Interviewer: The starting design is a 73-residue minibinder against a Bacteroidota NADH:ubiquinone oxidoreductase 30kDa subunit domain-containing protein, possibly just one domain of it.

Target sequence: MNRIETSIDKVKDDIRNFYKPDLYHFVVINAVDLGEKIEVQWFFCEYANPSNIIAFCVQINPDEEIPSIRDIVESSWVAEAELVDLMNIKIQNTAKGFVLEPDFESGPLRKKK

Starting binder: GKEEIIEFLKREGYSELLIKYAAYRAPPVGQNDDKSLEQLLELLKFFHENPKYATSEYIDPVKEIVEEAEKIN

Folding the sequences together gives this model.
Amino acid sequence: MNRIETSIDKVKDDIRNFYKPDLYHFVVINAVDLGEKIEVQWFFCEYANPSNIIAFCVQINPDEEIPSIRDIVESSWVAEAELVDLMNIKIQNTAKGFVLEPDFESGPLRKKK
Amino acid sequence: GKEEIIEFLKREGYSELLIKYAAYRAPPVGQNDDKSLEQLLELLKFFHENPKYATSEYIDPVKEIVEEAEKIN
């Protein structure tokens, strides 16, 4: 797995410059609770070599807002909505309540050790 | 890999929709990215145990994604 460590301010441009829909498959967005920080990971793989996983990694404070990449990778909006509701991650222009019914407490999966 | 995840979910009685979504979301080759797989399984477990908390605004796009993936086959 090829980890690309980047920053919240650079990651969208890094992904935009990297992503070519004919060459790369968007896999998933993951958020790992590190305690004081959260690591957000955008995963891609090569169609020609699917075992070659490329991950853009950013460490954030829990209340930091990350950029949306749905204008680059259209299908990513579903994964973004999942992060907002299930992990209580703030994503640009993405409201809570799309995935979870309104009365459920947000971020049920974030309470990981 | 992917086939092992699907067999596990079937054995545990997960819904057809959740199993198909897992097949779409799982890493495409026998890649052992523990963090990505772990998050996927936690998400599936959550909605398996709490189906009433998933909105139709989420479920409908998930169905569309699964149906589109099946058409390519």
């Amino acid at each position: 797995m090829n980890r690309i460590e980047t920053s919240i301010d650079k990651v969208k441009d890094d992904i935009r410059n990297f992503y070519k829909p004919d060459l790369y498959h968007f896999v998933v967005i993951n958020a790992v609770d590190l305690g004081e920080k959260i690591e957000v990971q955008w995963f891609f793989c090569e169609y020609a070599n699917p075992s070659n996983i490329i991950a853009f990694c950013v460490q954030i404070n829990p209340d930091e807002e990350i950029p949306s990449i749905r204008d680059i990778v259209e299908s990513s909006w579903v994964a973004e909505a999942e992060l907002v509701d299930l992990m209580n991650i703030k994503i640009q222009n993405t409201a809570k309540g799309f995935v979870l019914e309104p009365d459920f407490e947000s971020g049920p999966l974030r309470k990981k050790k | 890999g992917k086939e092992e995840i699907i067999e596990f979910l079937k054995r545990e009685g997960y819904s057809e929709l959740l199993i198909k979504y897992a097949a779409y979301r799982a890493p495409p080759v026998g890649q052992n990215d523990d963090k990505s797989l772990e998050q996927l399984l936690e998400l599936l477990k959550f909605f398996h145990e709490n189906p009433k908390y998933a909105t139709s605004e989420y479920i409908d796009p998930v169905k569309e994604i699964v149906e589109e993936a099946e058409k390519i086959n």

How does the binder sit?

Designer: Every structure and binding effect here is computed, not measured. Binder helices 2, 3 and 4 face the target. The binder's Y21, R25 and Y58 converge on target E82 through hydrogen bonds and a salt bridge, while its L43, F46 and F47 cover target L86. In a binder loop, Y53 and T55 pair backbone to backbone with target E101 and V99.

Interviewer: The first trial combines Q31E in helix 2 with E38D and E42W in helix 3. What happens?

Designer: Predicted binding is much weaker. Originally Q31 rests on target I53 and E42 on target L109, while E38 has no lasting contact. The variant cannot be placed reliably, and no one substitution can be blamed.

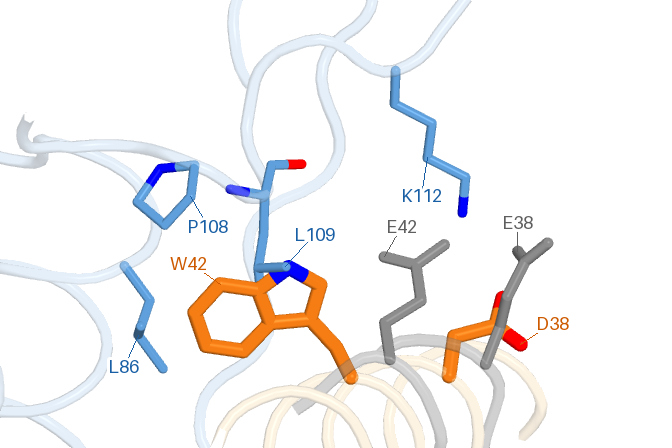
E42W and E38D laid onto the earlier pose near target L86, P108 and L109, with old side chains gray, new ones orange and target residues blue. These views use one predicted model apiece and draw its polar contacts as dashes; some don't hold up in repeat predictions, and the text doesn't count them.

Interviewer: What about Q39L, in helix 3?

Designer: It is predicted to impair binding. Q39 lies against target N30 and hydrogen-bonds to the backbone of target A31. Leucine cannot make that bond, a possible cause, though the variant's placement is uncertain.

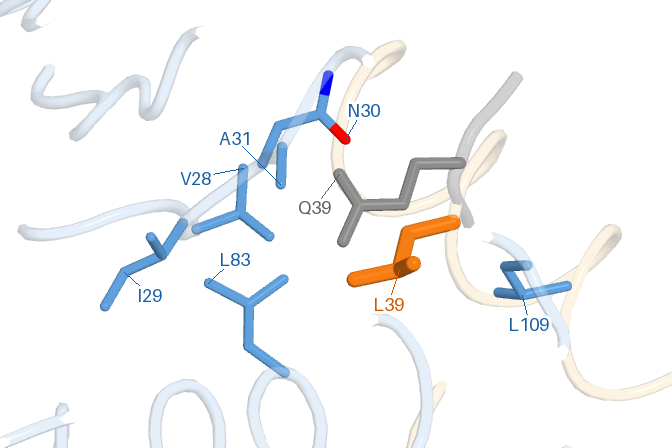
Q39L near target N30 and A31.

Interviewer: And L43M with F46V, in the same helix?

Designer: The pair is predicted to improve binding and becomes the baseline, the design that further trials build on. M43 keeps leucine's contacts with target E82 and L86. F46 spans target L86, L100, F104, P108 and L109, whereas V46 keeps only F104. However, binder N50 now reaches target F104, and binder Y53 reaches target D103. A smaller side chain beside a flexible one may let the loop settle closer.

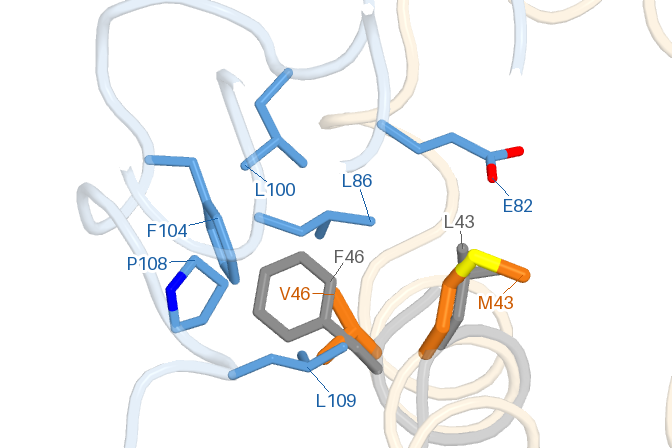
F46V and L43M near target E82, L86 and F104.

Interviewer: What does the neighbouring F47V do?

Designer: Predicted binding is weaker. The F47 ring covers target L86, V99 and L100, but valine only grazes V99. Binder V46 picks up target L86 and L109, while Q39 loses its bond to target A31. Valine is probably too short for this hydrophobic patch.

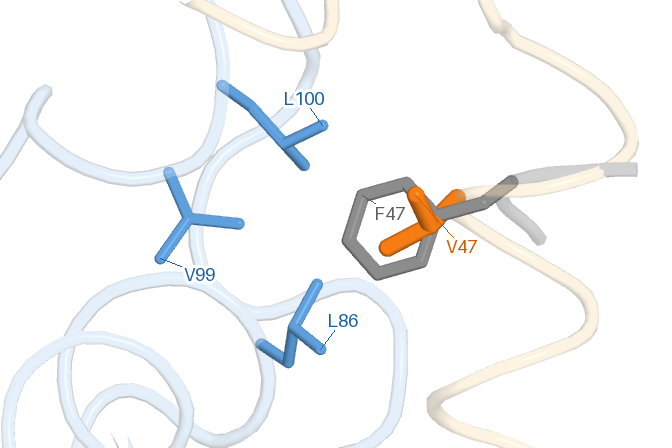
F47V near target L86, V99 and L100.

Interviewer: How does N32V, in helix 2, fare?

Designer: Predicted binding is about the same, so the baseline stays. N32 has no stable partner in this baseline, and valine meets target M1 and F43. The added packing brings no evident benefit.

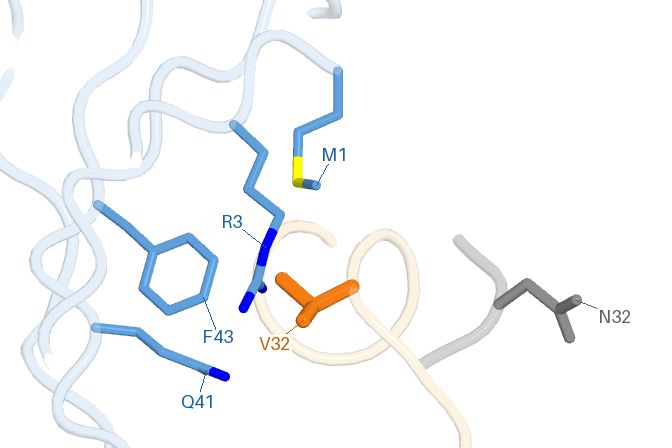
N32V near target M1 and F43, with the old binder laid onto the new pose.

Interviewer: What about S36G, T55D and E57K together?

Designer: They are predicted to destabilize the complex severely, leaving no trustworthy pose. In the baseline, S36 in helix 3 hydrogen-bonds to target N30, T55 lies along target F98 through E101, and E57 in helix 4 brushes target W77 and F98. Glycine removes a hydroxyl and may loosen the helix, while aspartate brings charge near target E101. Either could contribute.

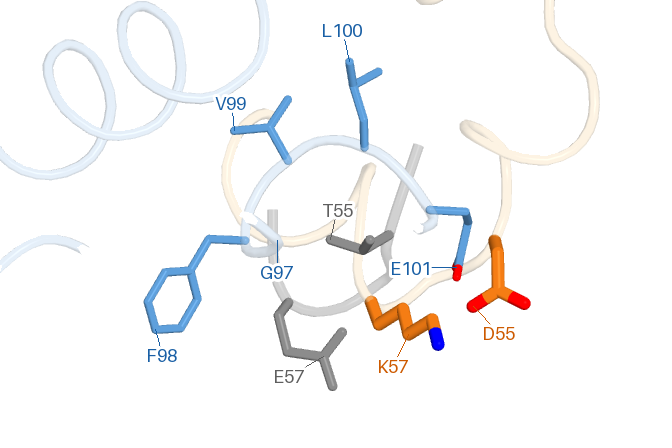
T55D and E57K laid onto the earlier pose beside target G97 through E101.

Interviewer: And P28A, in helix 2?

Designer: Predicted binding is much stronger, making this the baseline. Proline contacts target I53; alanine contacts both I53 and F43. Binder Y24 gains hydrogen bonds to target H25 and the F26 backbone, plus packing against V27. Binder E42 and M43 lose contact with target L109 and E82, respectively. Proline lacks the backbone NH that helices use, so replacing it plausibly lets this helix fit better against the target's strands.

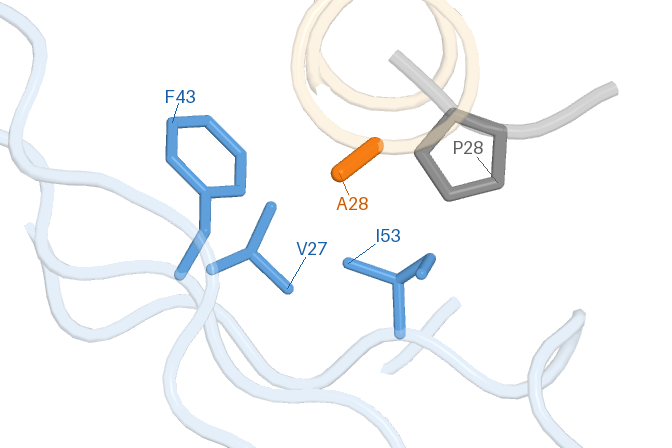
P28A near target V27, F43 and I53, with the old binder laid onto the new pose.

Interviewer: What comes of R25N and N32D in helix 2, with K35V in helix 3?

Designer: By the model, that variant is far less likely to bind, and its position is unresolved. The substitutions remove the R25 salt bridge to target E82 and shorten K35, which lies on target V32 and L34. In this baseline, N32 also touches target M1 and F43 and hydrogen-bonds to target R3. Losing the salt bridge is a plausible cause, but it is not isolated.

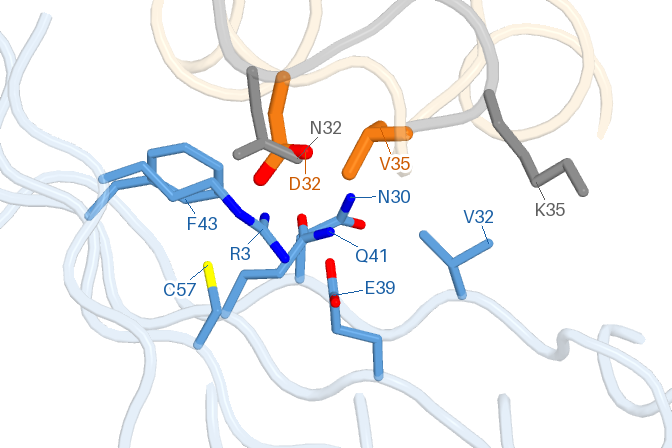
N32D and K35V laid onto the earlier pose near target R3, V32 and F43.

Interviewer: What does Q39K do?

Designer: It is predicted to impair binding greatly. Q39 now nestles against target A31, V32 and M87. Lysine contacts target F104 instead, and binder K35 loses target V32. Given the leucine result too, this site seems to prefer a polar, uncharged side chain.

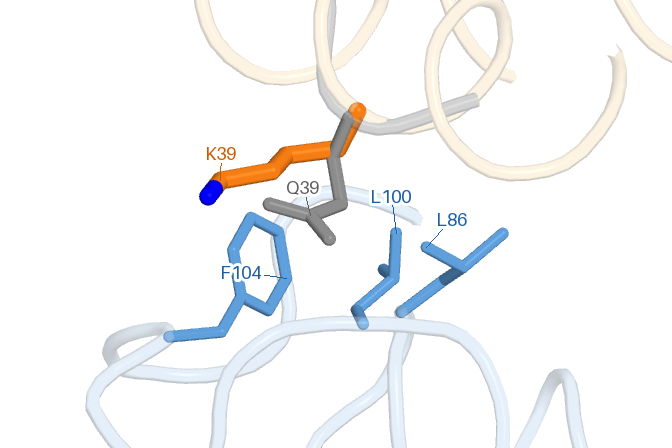
Q39K near target L86, L100 and F104, with the old binder laid onto the new pose.

Interviewer: And L40Q in helix 3, with I65T and I72V in helix 4?

Designer: Predicted binding is essentially unchanged, and none is kept. L40 only skims target N30, whereas glutamine packs against it and forms a hydrogen bond. The smaller residues at 65 and 72 give up the isoleucines' contacts with target V78 and with target H25, Y47 and P50, respectively. Gains and losses may cancel.

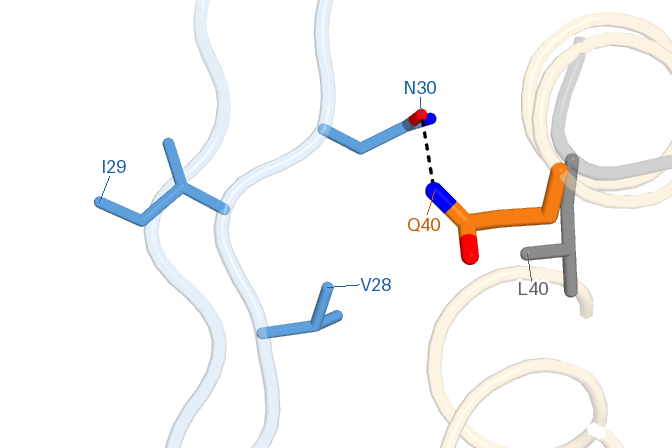
L40Q near target V28, I29 and N30.

Interviewer: What about E57R alone?

Designer: It is predicted to destabilize the complex. Glutamate lies against target F98, and arginine trades that for a hydrogen bond to the backbone of target G97. Other binder residues gain contacts, so the contacts do not explain the decline.

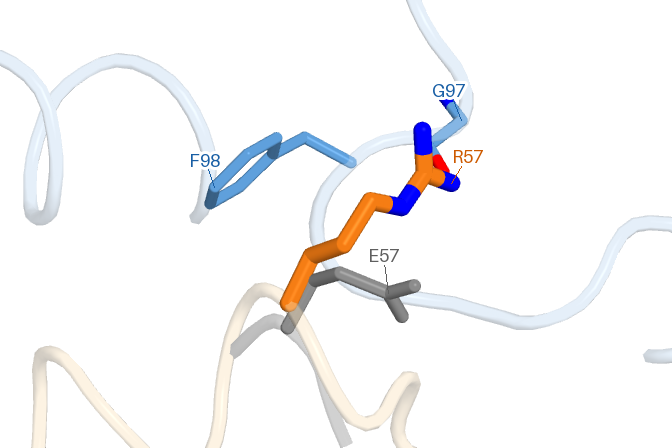
E57R near target G97 and F98.

Interviewer: How do N32V, E57K and P61A fare together?

Designer: Predicted binding holds about level, so the baseline stands. V32 keeps target M1 and F43 but loses the bond to R3, and K57 still rests on target F98. In helix 4, P61 touches target W77, and alanine adds target V78 and F98. That packing might offset the lost bond and binder K35's lost contact with target V32.

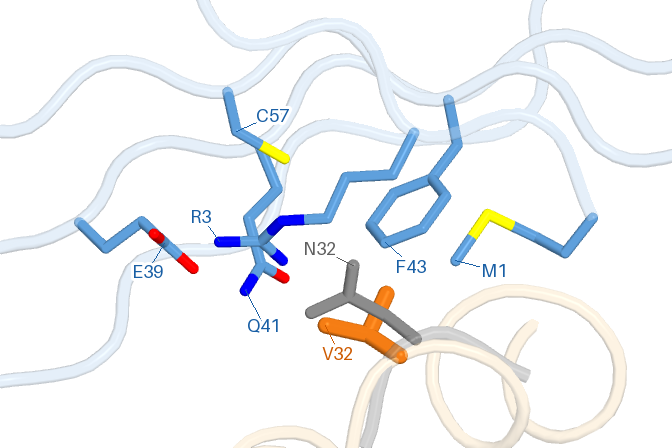
N32V near target M1, R3 and F43.

Interviewer: What happens with Q39S and Y58A?

Designer: Predicted binding is far weaker, and the binder shifts. Serine bonds to the backbone of target A31 but lacks glutamine's packing. In helix 4, A58 retains target F98 and V99 but loses tyrosine's contact with V78 and its packing and hydrogen bond with E82. Both substitutions probably leave space unfilled.

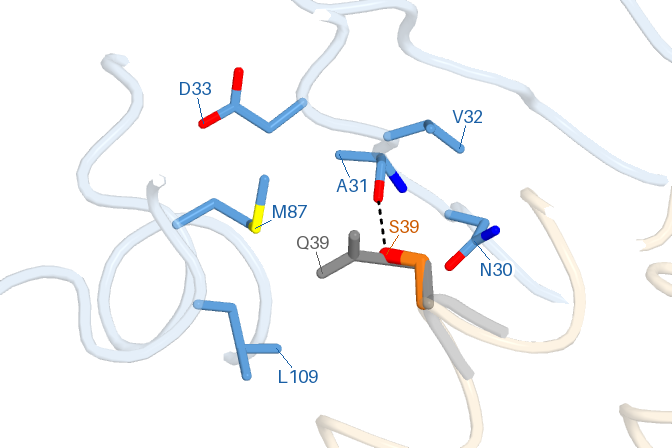
Q39S near target A31, V32 and M87.

Interviewer: And N32E, Q39N and I72L?

Designer: This design is much less likely to bind, by the model. E32 loses target M1, R3 and F43, and L72 keeps target H25 and Y47 but loses P50. N39 exchanges glutamine's packing for hydrogen bonds to target N30 and the A31 backbone. Binder A28 and Q31 also lose contacts, so the new bonds apparently cannot make up for a looser helix 2.

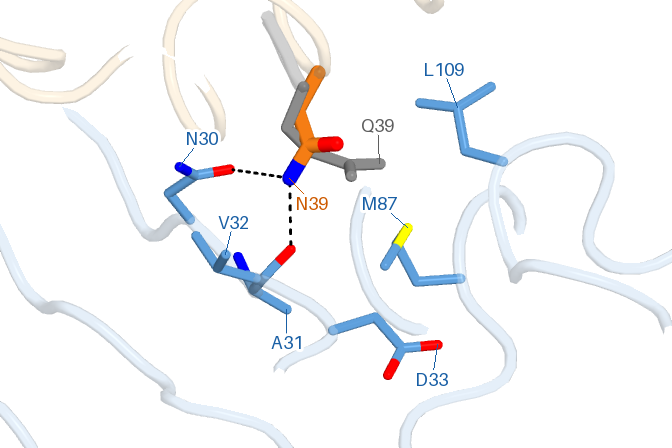
Q39N near target N30, A31 and V32.

Interviewer: What about E42I, N50I and Y58R?

Designer: They are predicted to impair binding sharply, with no dependable pose. In the baseline, E42 grazes target L109, the loop residue N50 touches target F104, and Y58 sits among target V78, E82, F98 and V99. Arginine could in principle pair with target E82 but may be a poor replacement for the ring. The other substitutions could also be responsible.

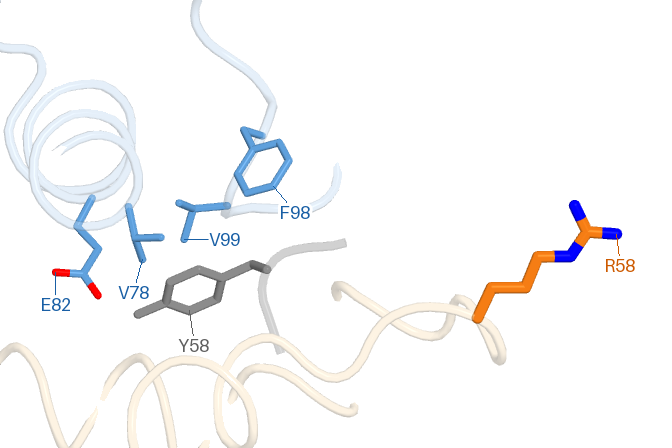
Y58R laid onto the earlier pose near target V78, E82, F98 and V99.

Interviewer: What does A54V in the loop do alongside E57R and P61A?

Designer: The combination is predicted to stabilize the complex and becomes the baseline. Like alanine, V54 only brushes target V99. R57 keeps the packing on target F98 and bonds to the backbones of G97 and F98, while A61 trades target W77 for V78 and F98. Since E57R alone weakens predicted binding, its companions may help seat the arginine, but no single substitution earns the credit.

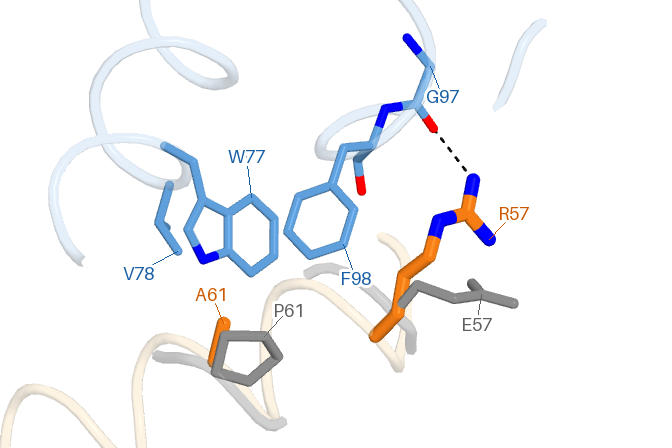
P61A and E57R near target W77, V78, G97 and F98.

Interviewer: How about R25K with Q31L?

Designer: Predicted binding is weaker. Lysine preserves arginine's contact with target V28 and the salt bridge to E82. L31 keeps target M1 but loses I53 and glutamine's hydrogen bond to the backbone of target S51. That points toward Q31L, without clearing R25K.

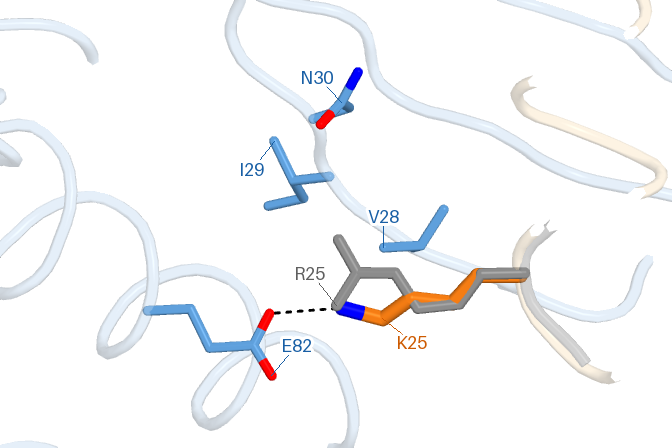
R25K near target V28 and E82.

Interviewer: And Y24F in helix 2, with F47W?

Designer: Predicted binding hardly changes, and neither is kept. F24 still lies on target H25 and V27 but loses tyrosine's hydrogen bonds, and W47 loses phenylalanine's hold on target L86 and V99. Contacts elsewhere come and go, with binder Y21 gaining packing on target E82, but they do not clearly explain the tolerance.

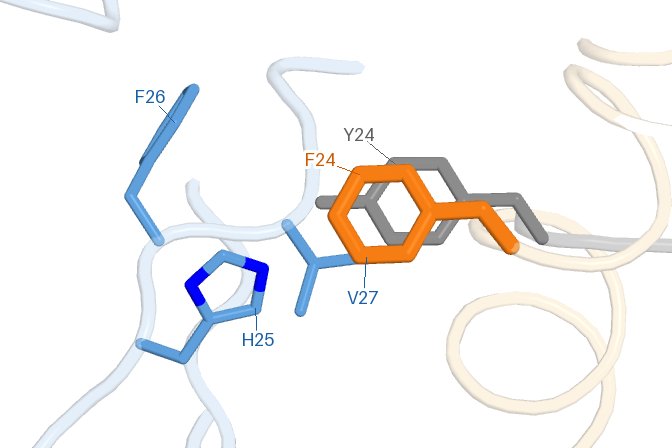
Y24F near target H25, F26 and V27.

Interviewer: Which design is best overall?

Designer: The one carrying P28A, L43M, F46V, A54V, E57R and P61A. Its predicted binding is much stronger than the starting design's, and its interface is modelled with confidence.

Final binder: GKEEIIEFLKREGYSELLIKYAAYRAPAVGQNDDKSLEQLLEMLKVFHENPKYVTSRYIDAVKEIVEEAEKIN

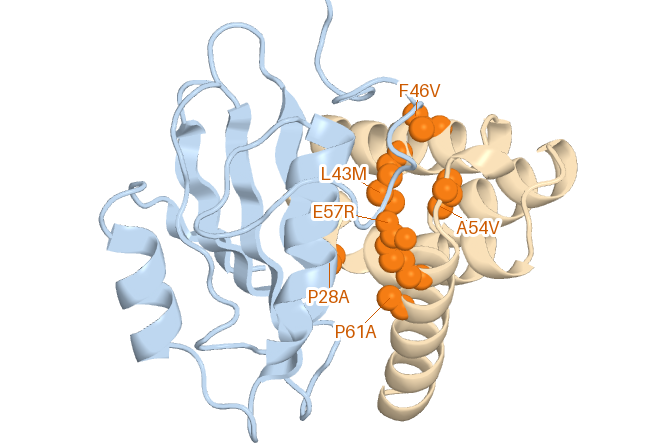
The final complex, with the target pale blue, the binder pale orange and side chains that differ from the start as orange spheres.

Interviewer: What does this target want from a binder?

Designer: The predictions favor alanine over proline at binder position 28, against target F43 and I53, and glutamine at 39, beside target A31, V32 and M87. At 47 they favor phenylalanine over valine, against target L86 and V99, though tryptophan is tolerated alongside Y24F. M43 with V46 is favored as a pair, and V54, R57 and A61 as a set.

On less direct evidence, they favor keeping binder R25 and Y58 around target E82, Q31 bonded to target S51, and T55 along the target loop at V99. They argue against leucine or lysine at 39, against E57R alone, and against assuming that an added hydrogen bond or hydrophobic contact will help.